# Fitting a nanobody to a yeast single-stranded DNA-binding protein

A protein surface that mixes exposed aromatic rings with charged groups poses a chemical problem: a binder has to cover the rings without stranding the charges away from water. The single-stranded DNA-binding protein from Saccharomycetales offers such a site, built mostly from strands and loops.

Target sequence: MLRSSLRSFSTSVVRPSFARVSILGTVGNVNFRETKDGVKFINYSLAVDRYAPTEEDGKTTDWFNVSVFDEKQIAAFEKFLKPGVQLLVDADARQRVVADESSDSKYTLTSLKQRHFDVVRYAKRTPTEEEETE

Starting nanobody (VHH): EVQLVESGGGVVQPGGSLRLSCAASGFTFSDGLMYWYRQAAGIERELIARIWPFGSIKYVDSVKGRFTISRDNSENTMYLQMNSLRAEDTGLYYCAAFLLDFEVRDYYEYWGQGTLVTVSS

In silico complex, binder last:
């Protein structure tokens, strides 16, 4: 049981394995979230364009889902984070295998927890012309 | 699988003290957003105290200075020390854990069954 469990020898004296990524990308969707008692967190997407000569237009875009739980980073992101901002992000990575219930097909989903960020370029629009506020 | 079990409730006179415990299992306790709520008869459940990982603590005004929330990550247990108890503190006290989960990009709520505190002479 487990699971968690089990006999988990990794709980005290052995360094666990880890997966970390660095991504230079452009912010897509941003979703500011809260728990019902007002504790904030952020989910956003980060686009990475790459050369893909086998694709129709020679390009493809990889999309990454990033979550932010750090209070100081959330406060900073509330000031400027919107589609079009360019960030360099360091994150912890985790994968989840999801099975199709009616077949033997399986899908791998990758999720990222933000550790650090740097702003490479802010989105440049006048403050009175936020097109996304519609 | 996530379980929260409260204990330490009872009957106490005004001005008395009680210490509530919440034993937690089924998640990494040190990551939990931990809460005490209470519910008096006929009213909505209210938040009274919370403790974040790494020590961020808040109380509602009505309990400040009288109640102290704490956590012991080695015992997977949260505590509420309640001093200078008043009749209006009577109610069912719930432990709650909100777990942020970046795999589903959301949070889950887990609740205990509650422990009854009665303040009466």

Every structure here, and every gain, loss or neutral effect, is a computational estimate rather than a measurement. Numbering is sequential along each chain, with no antibody scheme, and residues belong to the nanobody unless marked as the target's. Each trial modifies the incumbent, the best design so far.

## CDR3 and the target's strands

Trial 1. Leu100 rests against target Phe41 and Phe69. In the model, does L100F tighten or loosen the complex?

Result: It loosens the modelled complex greatly. No reliable pose emerges, so the reason is an inference: a rigid ring may not fit where leucine does.

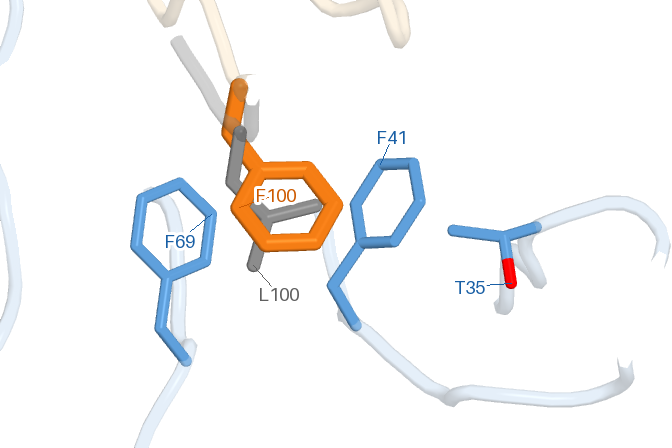
L100F is overlaid on the incumbent's pose near target Thr35, Phe41 and Phe69, with the old side chain gray, the new one orange and target residues blue. Only one of the repeated predictions is pictured each time, with dashes for its possible hydrogen bonds; the text counts only contacts that most of the models share.

Trial 2. Asp106 forms a salt bridge with target Arg33. Is predicted binding preserved in the D106G variant?

Result: No, it falls sharply, and the variant cannot be placed with confidence. Glycine may make the loop too flexible, so the missing charge need not be the cause.

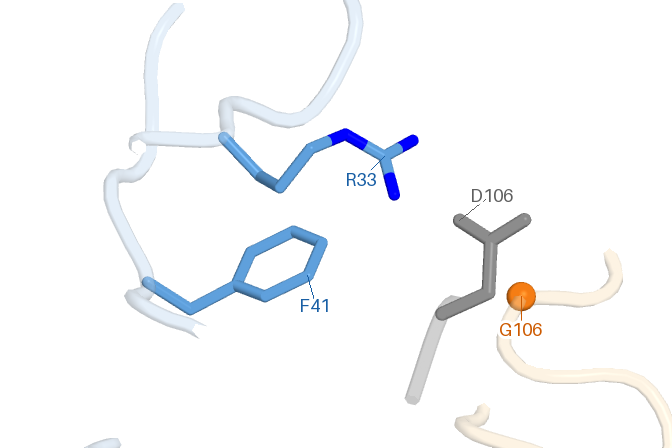
D106G is overlaid on the incumbent's pose near target Arg33 and Phe41.

Trial 3. L100Y replaces the leucine touching target Phe41 and Phe69. Does this variant retain less predicted affinity than the incumbent?

Result: Yes, far less. Its pose is uncertain, but tyrosine plausibly shares phenylalanine's shape problem while adding a hydroxyl that needs a partner.

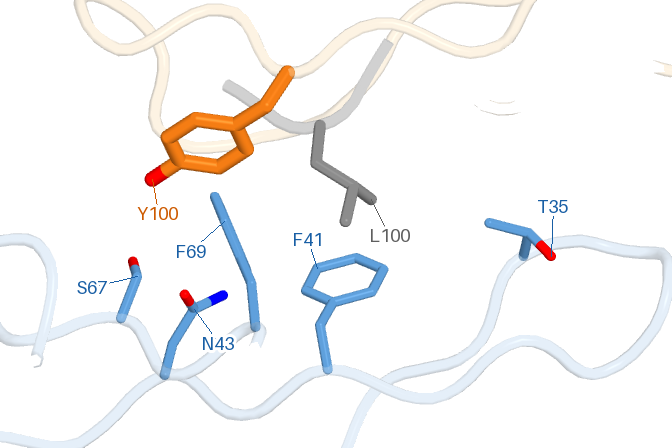
L100Y is overlaid on the incumbent's pose near target Phe41, Asn43, Ser67 and Phe69.

Trial 4. Val104 grazes target Arg96, while Tyr107 lies against target Thr35 and Phe41 and hydrogen-bonds to the backbone of target Lys36. Do V104R and Y107D together tighten or loosen the modelled complex?

Result: They loosen it greatly, leaving no dependable pose. Lost aromatic packing or repulsion between arginines could be responsible; the two substitutions cannot be separated.

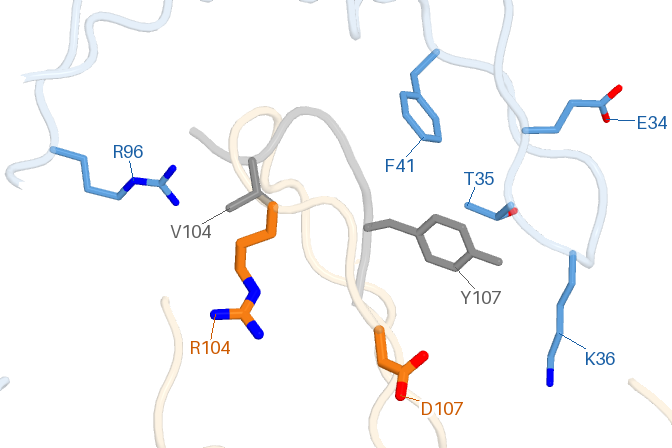
V104R and Y107D are overlaid on the incumbent's pose near target Thr35, Lys36, Phe41 and Arg96.

Trial 5. L100M exchanges the leucine beside target Phe41 and Phe69 for another nonpolar residue. Is predicted binding preserved?

Result: No, it is much reduced, and the pose is unresolved. Hydrophobicity alone seems insufficient here. The starting design remains the incumbent.

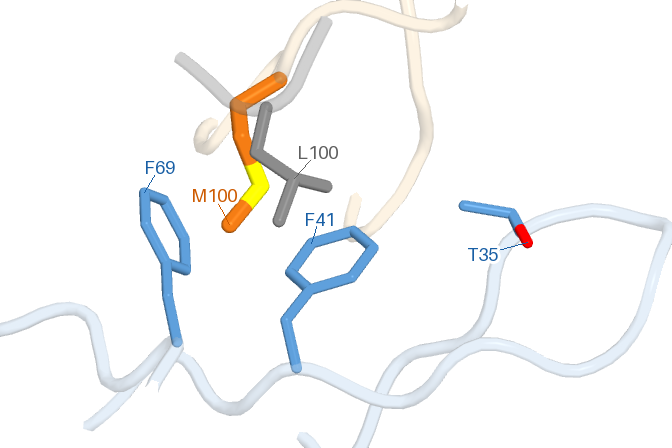
L100M is overlaid on the incumbent's pose near target Thr35, Phe41 and Phe69.

## Around target Asp37, Phe69 and Asn43

Trial 6. Phe54 in CDR2 has no stable target contact, and Phe98 in CDR3 touches target Thr35 and Lys36. Does a variant with F54S and F98I retain less predicted affinity than the incumbent?

Result: No, it holds far more, and both substitutions are carried forward. Ser54 hydrogen-bonds to target Glu71, and Ile98 sits against target Thr35 and Asp37. Target Asp37 gains a hydrogen bond from framework Tyr37, loses its salt bridge with Arg50 and now lies near the like-charged Glu109. Leu100 reaches target Val39, while Tyr107 loses its bond to target Lys36. The interface appears to settle into a better overall fit, though neither substitution can be credited alone.

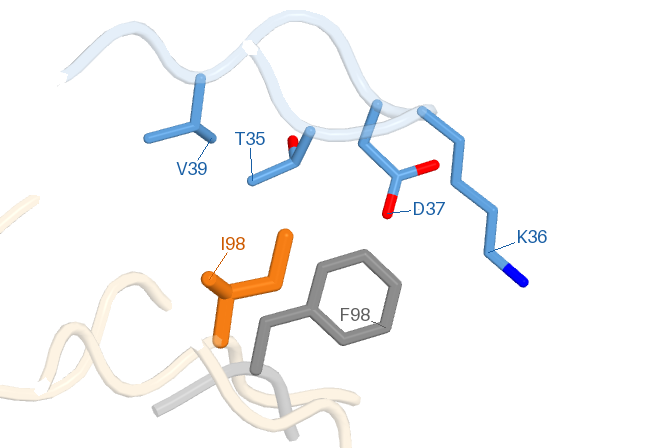
F98I is shown with target Thr35, Lys36, Asp37 and Val39.

Trial 7. Leu33 in CDR1 contacts target Val39. Does L33Y tighten or loosen the computed complex?

Result: It tightens the computed complex and joins the incumbent. Tyr33 keeps that contact and hydrogen-bonds to the backbone of target Phe69. Trp52 also meets target Gly38, while Arg105 loses a hydrogen bond to target Asn65. Tyrosine probably helps by combining a packing surface with a polar tip.

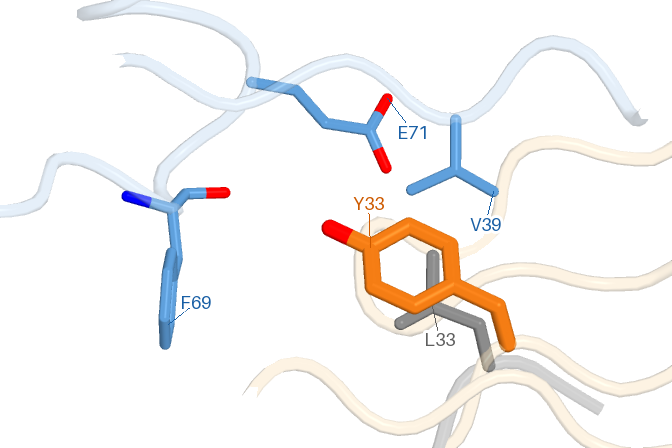
L33Y is shown with target Val39, Phe69 and Glu71.

Trial 8. Leu100 now touches target Val39, Phe41 and Phe69, and Asp101 only brushes target Phe69. Is predicted binding preserved with L100G and D101S?

Result: No, it drops steeply, with no trustworthy pose. Removing leucine's packing is the likelier cause, although this pair does not isolate it.

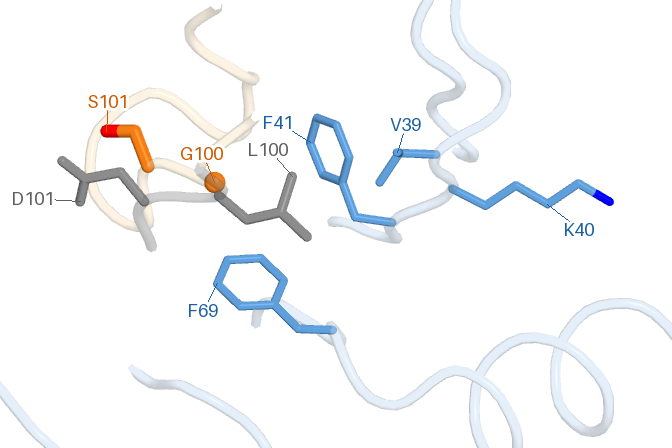
L100G and D101S are overlaid on the incumbent's pose near target Val39, Phe41 and Phe69.

Trial 9. Arg105 lies along target Asn43 and Asn65, making a backbone hydrogen bond with the former. Does the R105H variant retain less predicted affinity than the incumbent?

Result: Yes, it retains less. His105 keeps those contacts and adds hydrogen bonds with target Arg33 and Ser67, so the contacts do not explain the loss. Arginine's length or charge may matter.

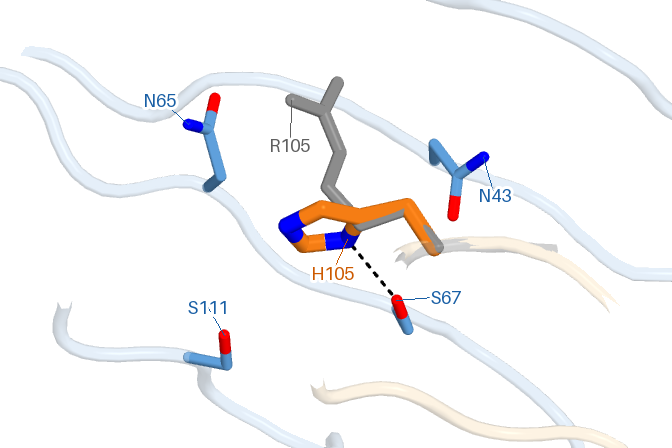
R105H is shown with target Asn43, Asn65 and Ser67.

Trial 10. Tyr35 in CDR1 presses against target Asp37 and hydrogen-bonds to its backbone. In the model, does Y35M tighten or loosen the complex?

Result: It tightens the modelled complex and is kept. Met35 still touches target Asp37, without the hydrogen bond. Phe102 gains a backbone hydrogen bond with target Ser111, and Leu100 loses contact with target Val39. A flexible side chain may let neighbouring residues seat more comfortably.

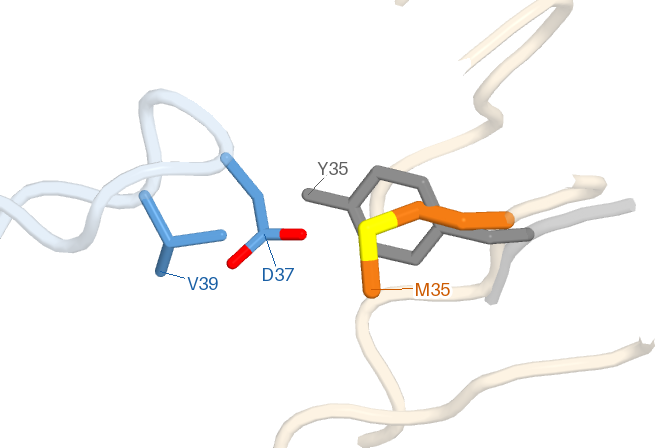
Y35M is shown with target Asp37 and Val39.

## CDR3 across the aromatic and basic patches

Trial 11. In this incumbent, Leu100 still contacts target Phe41 and Phe69. Is predicted binding preserved when L100F is made in this background?

Result: No, it is greatly reduced. Phe100 touches both rings as well as target Val39, and Phe102 reaches target Asp92. These added contacts do not account for the outcome, which may reflect a strained fit.

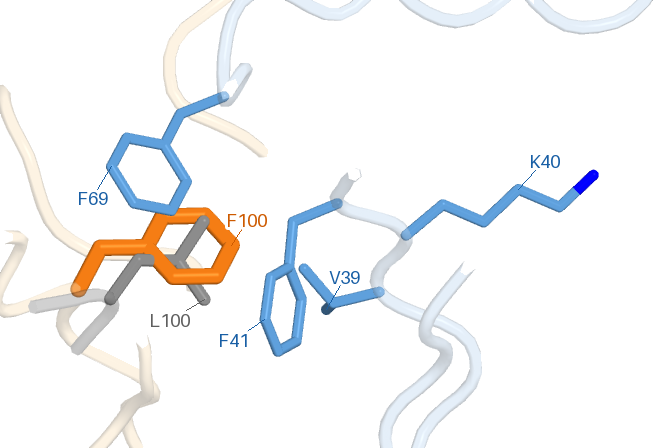
L100F is shown with target Val39, Phe41 and Phe69.

Trial 12. Asp101 skims target Phe69. Glu103 lies against target Arg94, forms a salt bridge with it, and makes backbone hydrogen bonds with target Arg96 and Ser111. Does a variant with D101W and E103Y retain less predicted affinity than the incumbent?

Result: Yes, far less. Trp101 hardly engages the target. Tyr103 keeps the backbone bonds and leans on target Arg96, but loses target Arg94. The broken charge pair probably contributes, and tryptophan may add its own cost.

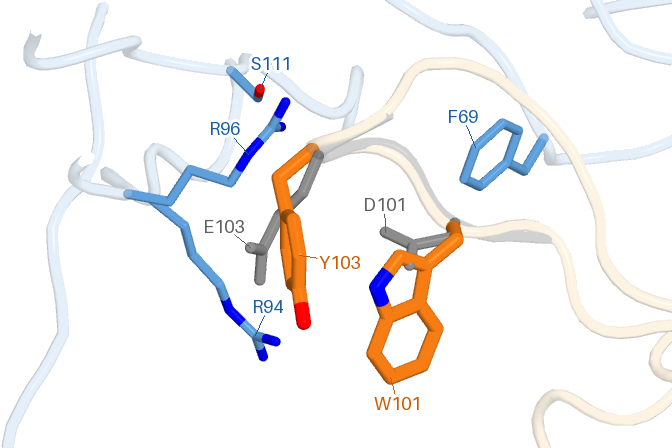
D101W and E103Y are shown with target Phe69, Arg94, Arg96 and Ser111.

Trial 13. R105T replaces the arginine spanning target Asn43 and Asn65. Does it tighten or loosen the modelled complex?

Result: It loosens it. Thr105 leaves both asparagines and makes only a backbone hydrogen bond with target Arg33. Threonine is probably too short to cover this surface.

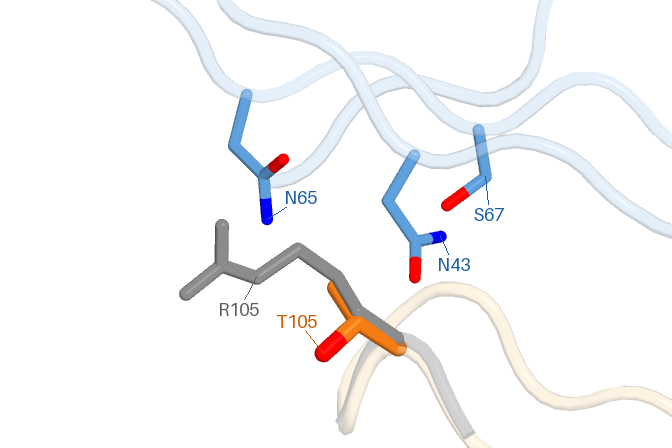
R105T is shown with target Asn43, Asn65 and Ser67.

Trial 14. R105K replaces the same arginine beside target Asn43 and Asn65. Is predicted binding preserved?

Result: Yes, essentially, and the incumbent keeps Arg105. Lys105 maintains the packing and backbone bond with target Asn43, though it misses target Asn65, and Phe102 and Glu103 lose their backbone bonds with target Ser111. A long, positive side chain appears sufficient.

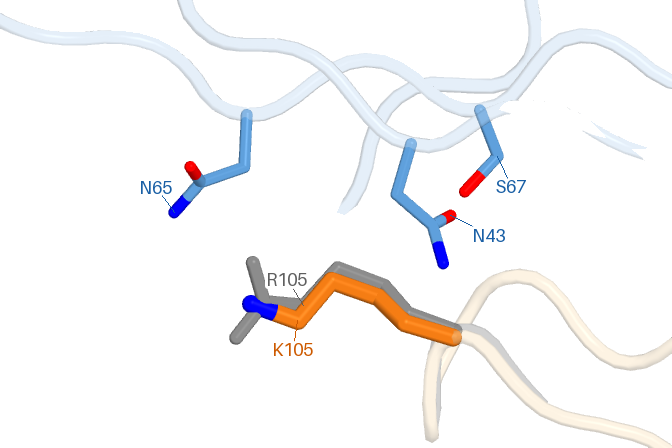
R105K is shown with target Asn43, Asn65 and Ser67.

Trial 15. E103Y alone replaces the glutamate paired with target Arg94. Does this variant retain less predicted affinity than the incumbent?

Result: Yes, it retains less. Tyr103 contacts target Arg94 and Arg96 and keeps its backbone bonds, which points to the missing salt bridge. The drop is milder than in trial 12, suggesting that D101W adds harm there.

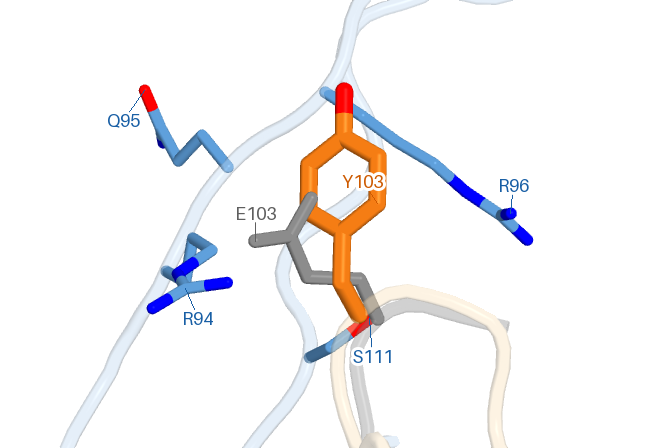
E103Y is shown with target Arg94, Arg96 and Ser111.

Trial 16. Asp106 forms a salt bridge with target Arg33, and Glu109 forms another with target Lys36 while sitting near target Asp37. Do D106S and E109D tighten or loosen the computed complex?

Result: Neither; the modelled strength is about the same, and the incumbent stays. Ser106 scarcely touches the target, Asp109 has no lasting contact, and Arg105 gains a backbone hydrogen bond with target Arg33. Either the salt bridges contribute little, or the new bond and reduced repulsion from target Asp37 offset their loss.

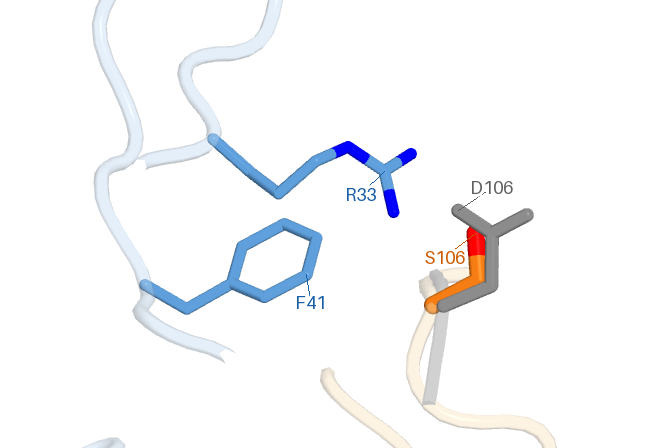
D106S is shown with target Arg33 and Phe41.

Trial 17. L100I exchanges the leucine on target Phe41 and Phe69 for its isomer. Is predicted binding preserved?

Result: No, it is greatly reduced, although Ile100 touches both rings. Phe102 loses its backbone bond with target Ser111, and Glu103 trades its backbone bond with target Arg96 for a salt bridge. Branching closer to the backbone may distort the loop.

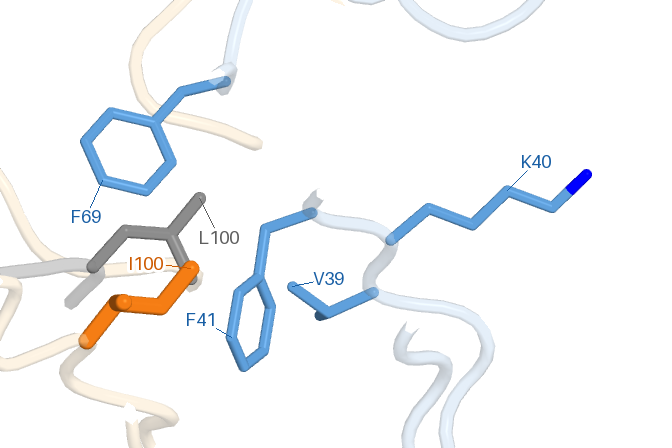
L100I is shown with target Val39, Phe41 and Phe69.

## The whole interface

The best design carries L33Y, Y35M, F54S and F98I. It is predicted to bind far better than the start, with a confidently modelled interface.

Final sequence: EVQLVESGGGVVQPGGSLRLSCAASGFTFSDGYMMWYRQAAGIERELIARIWPSGSIKYVDSVKGRFTISRDNSENTMYLQMNSLRAEDTGLYYCAAILLDFEVRDYYEYWGQGTLVTVSS

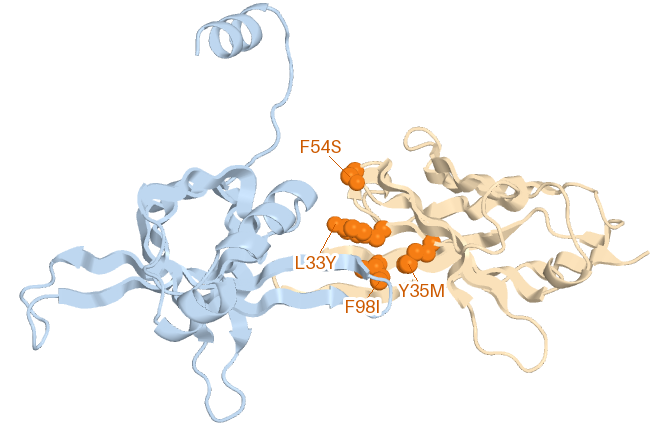
The final complex shows the target in pale blue and the nanobody in pale orange, with side chains that differ from the start as orange spheres.

The predictions favor a CDR3 with leucine at position 100, against target Phe41 and Phe69. They also favor glutamate at 103 opposite target Arg94, and arginine or lysine at 105 along target Asn43. Phe102 and Tyr107 supply aromatic packing, although the first is never varied and the second only in a pair.

Around target Asp37, Val39 and Glu71, the models prefer tyrosine at 33, flexible methionine at 35, and small, polar Ser54 together with aliphatic Ile98.

The changes to avoid, by these predictions, are any tested replacement of Leu100, tyrosine at 103 (especially with Trp101), histidine or threonine at 105, glycine at 106, and V104R with Y107D. On this surface, side-chain shape appears to be a better guide than added contacts alone.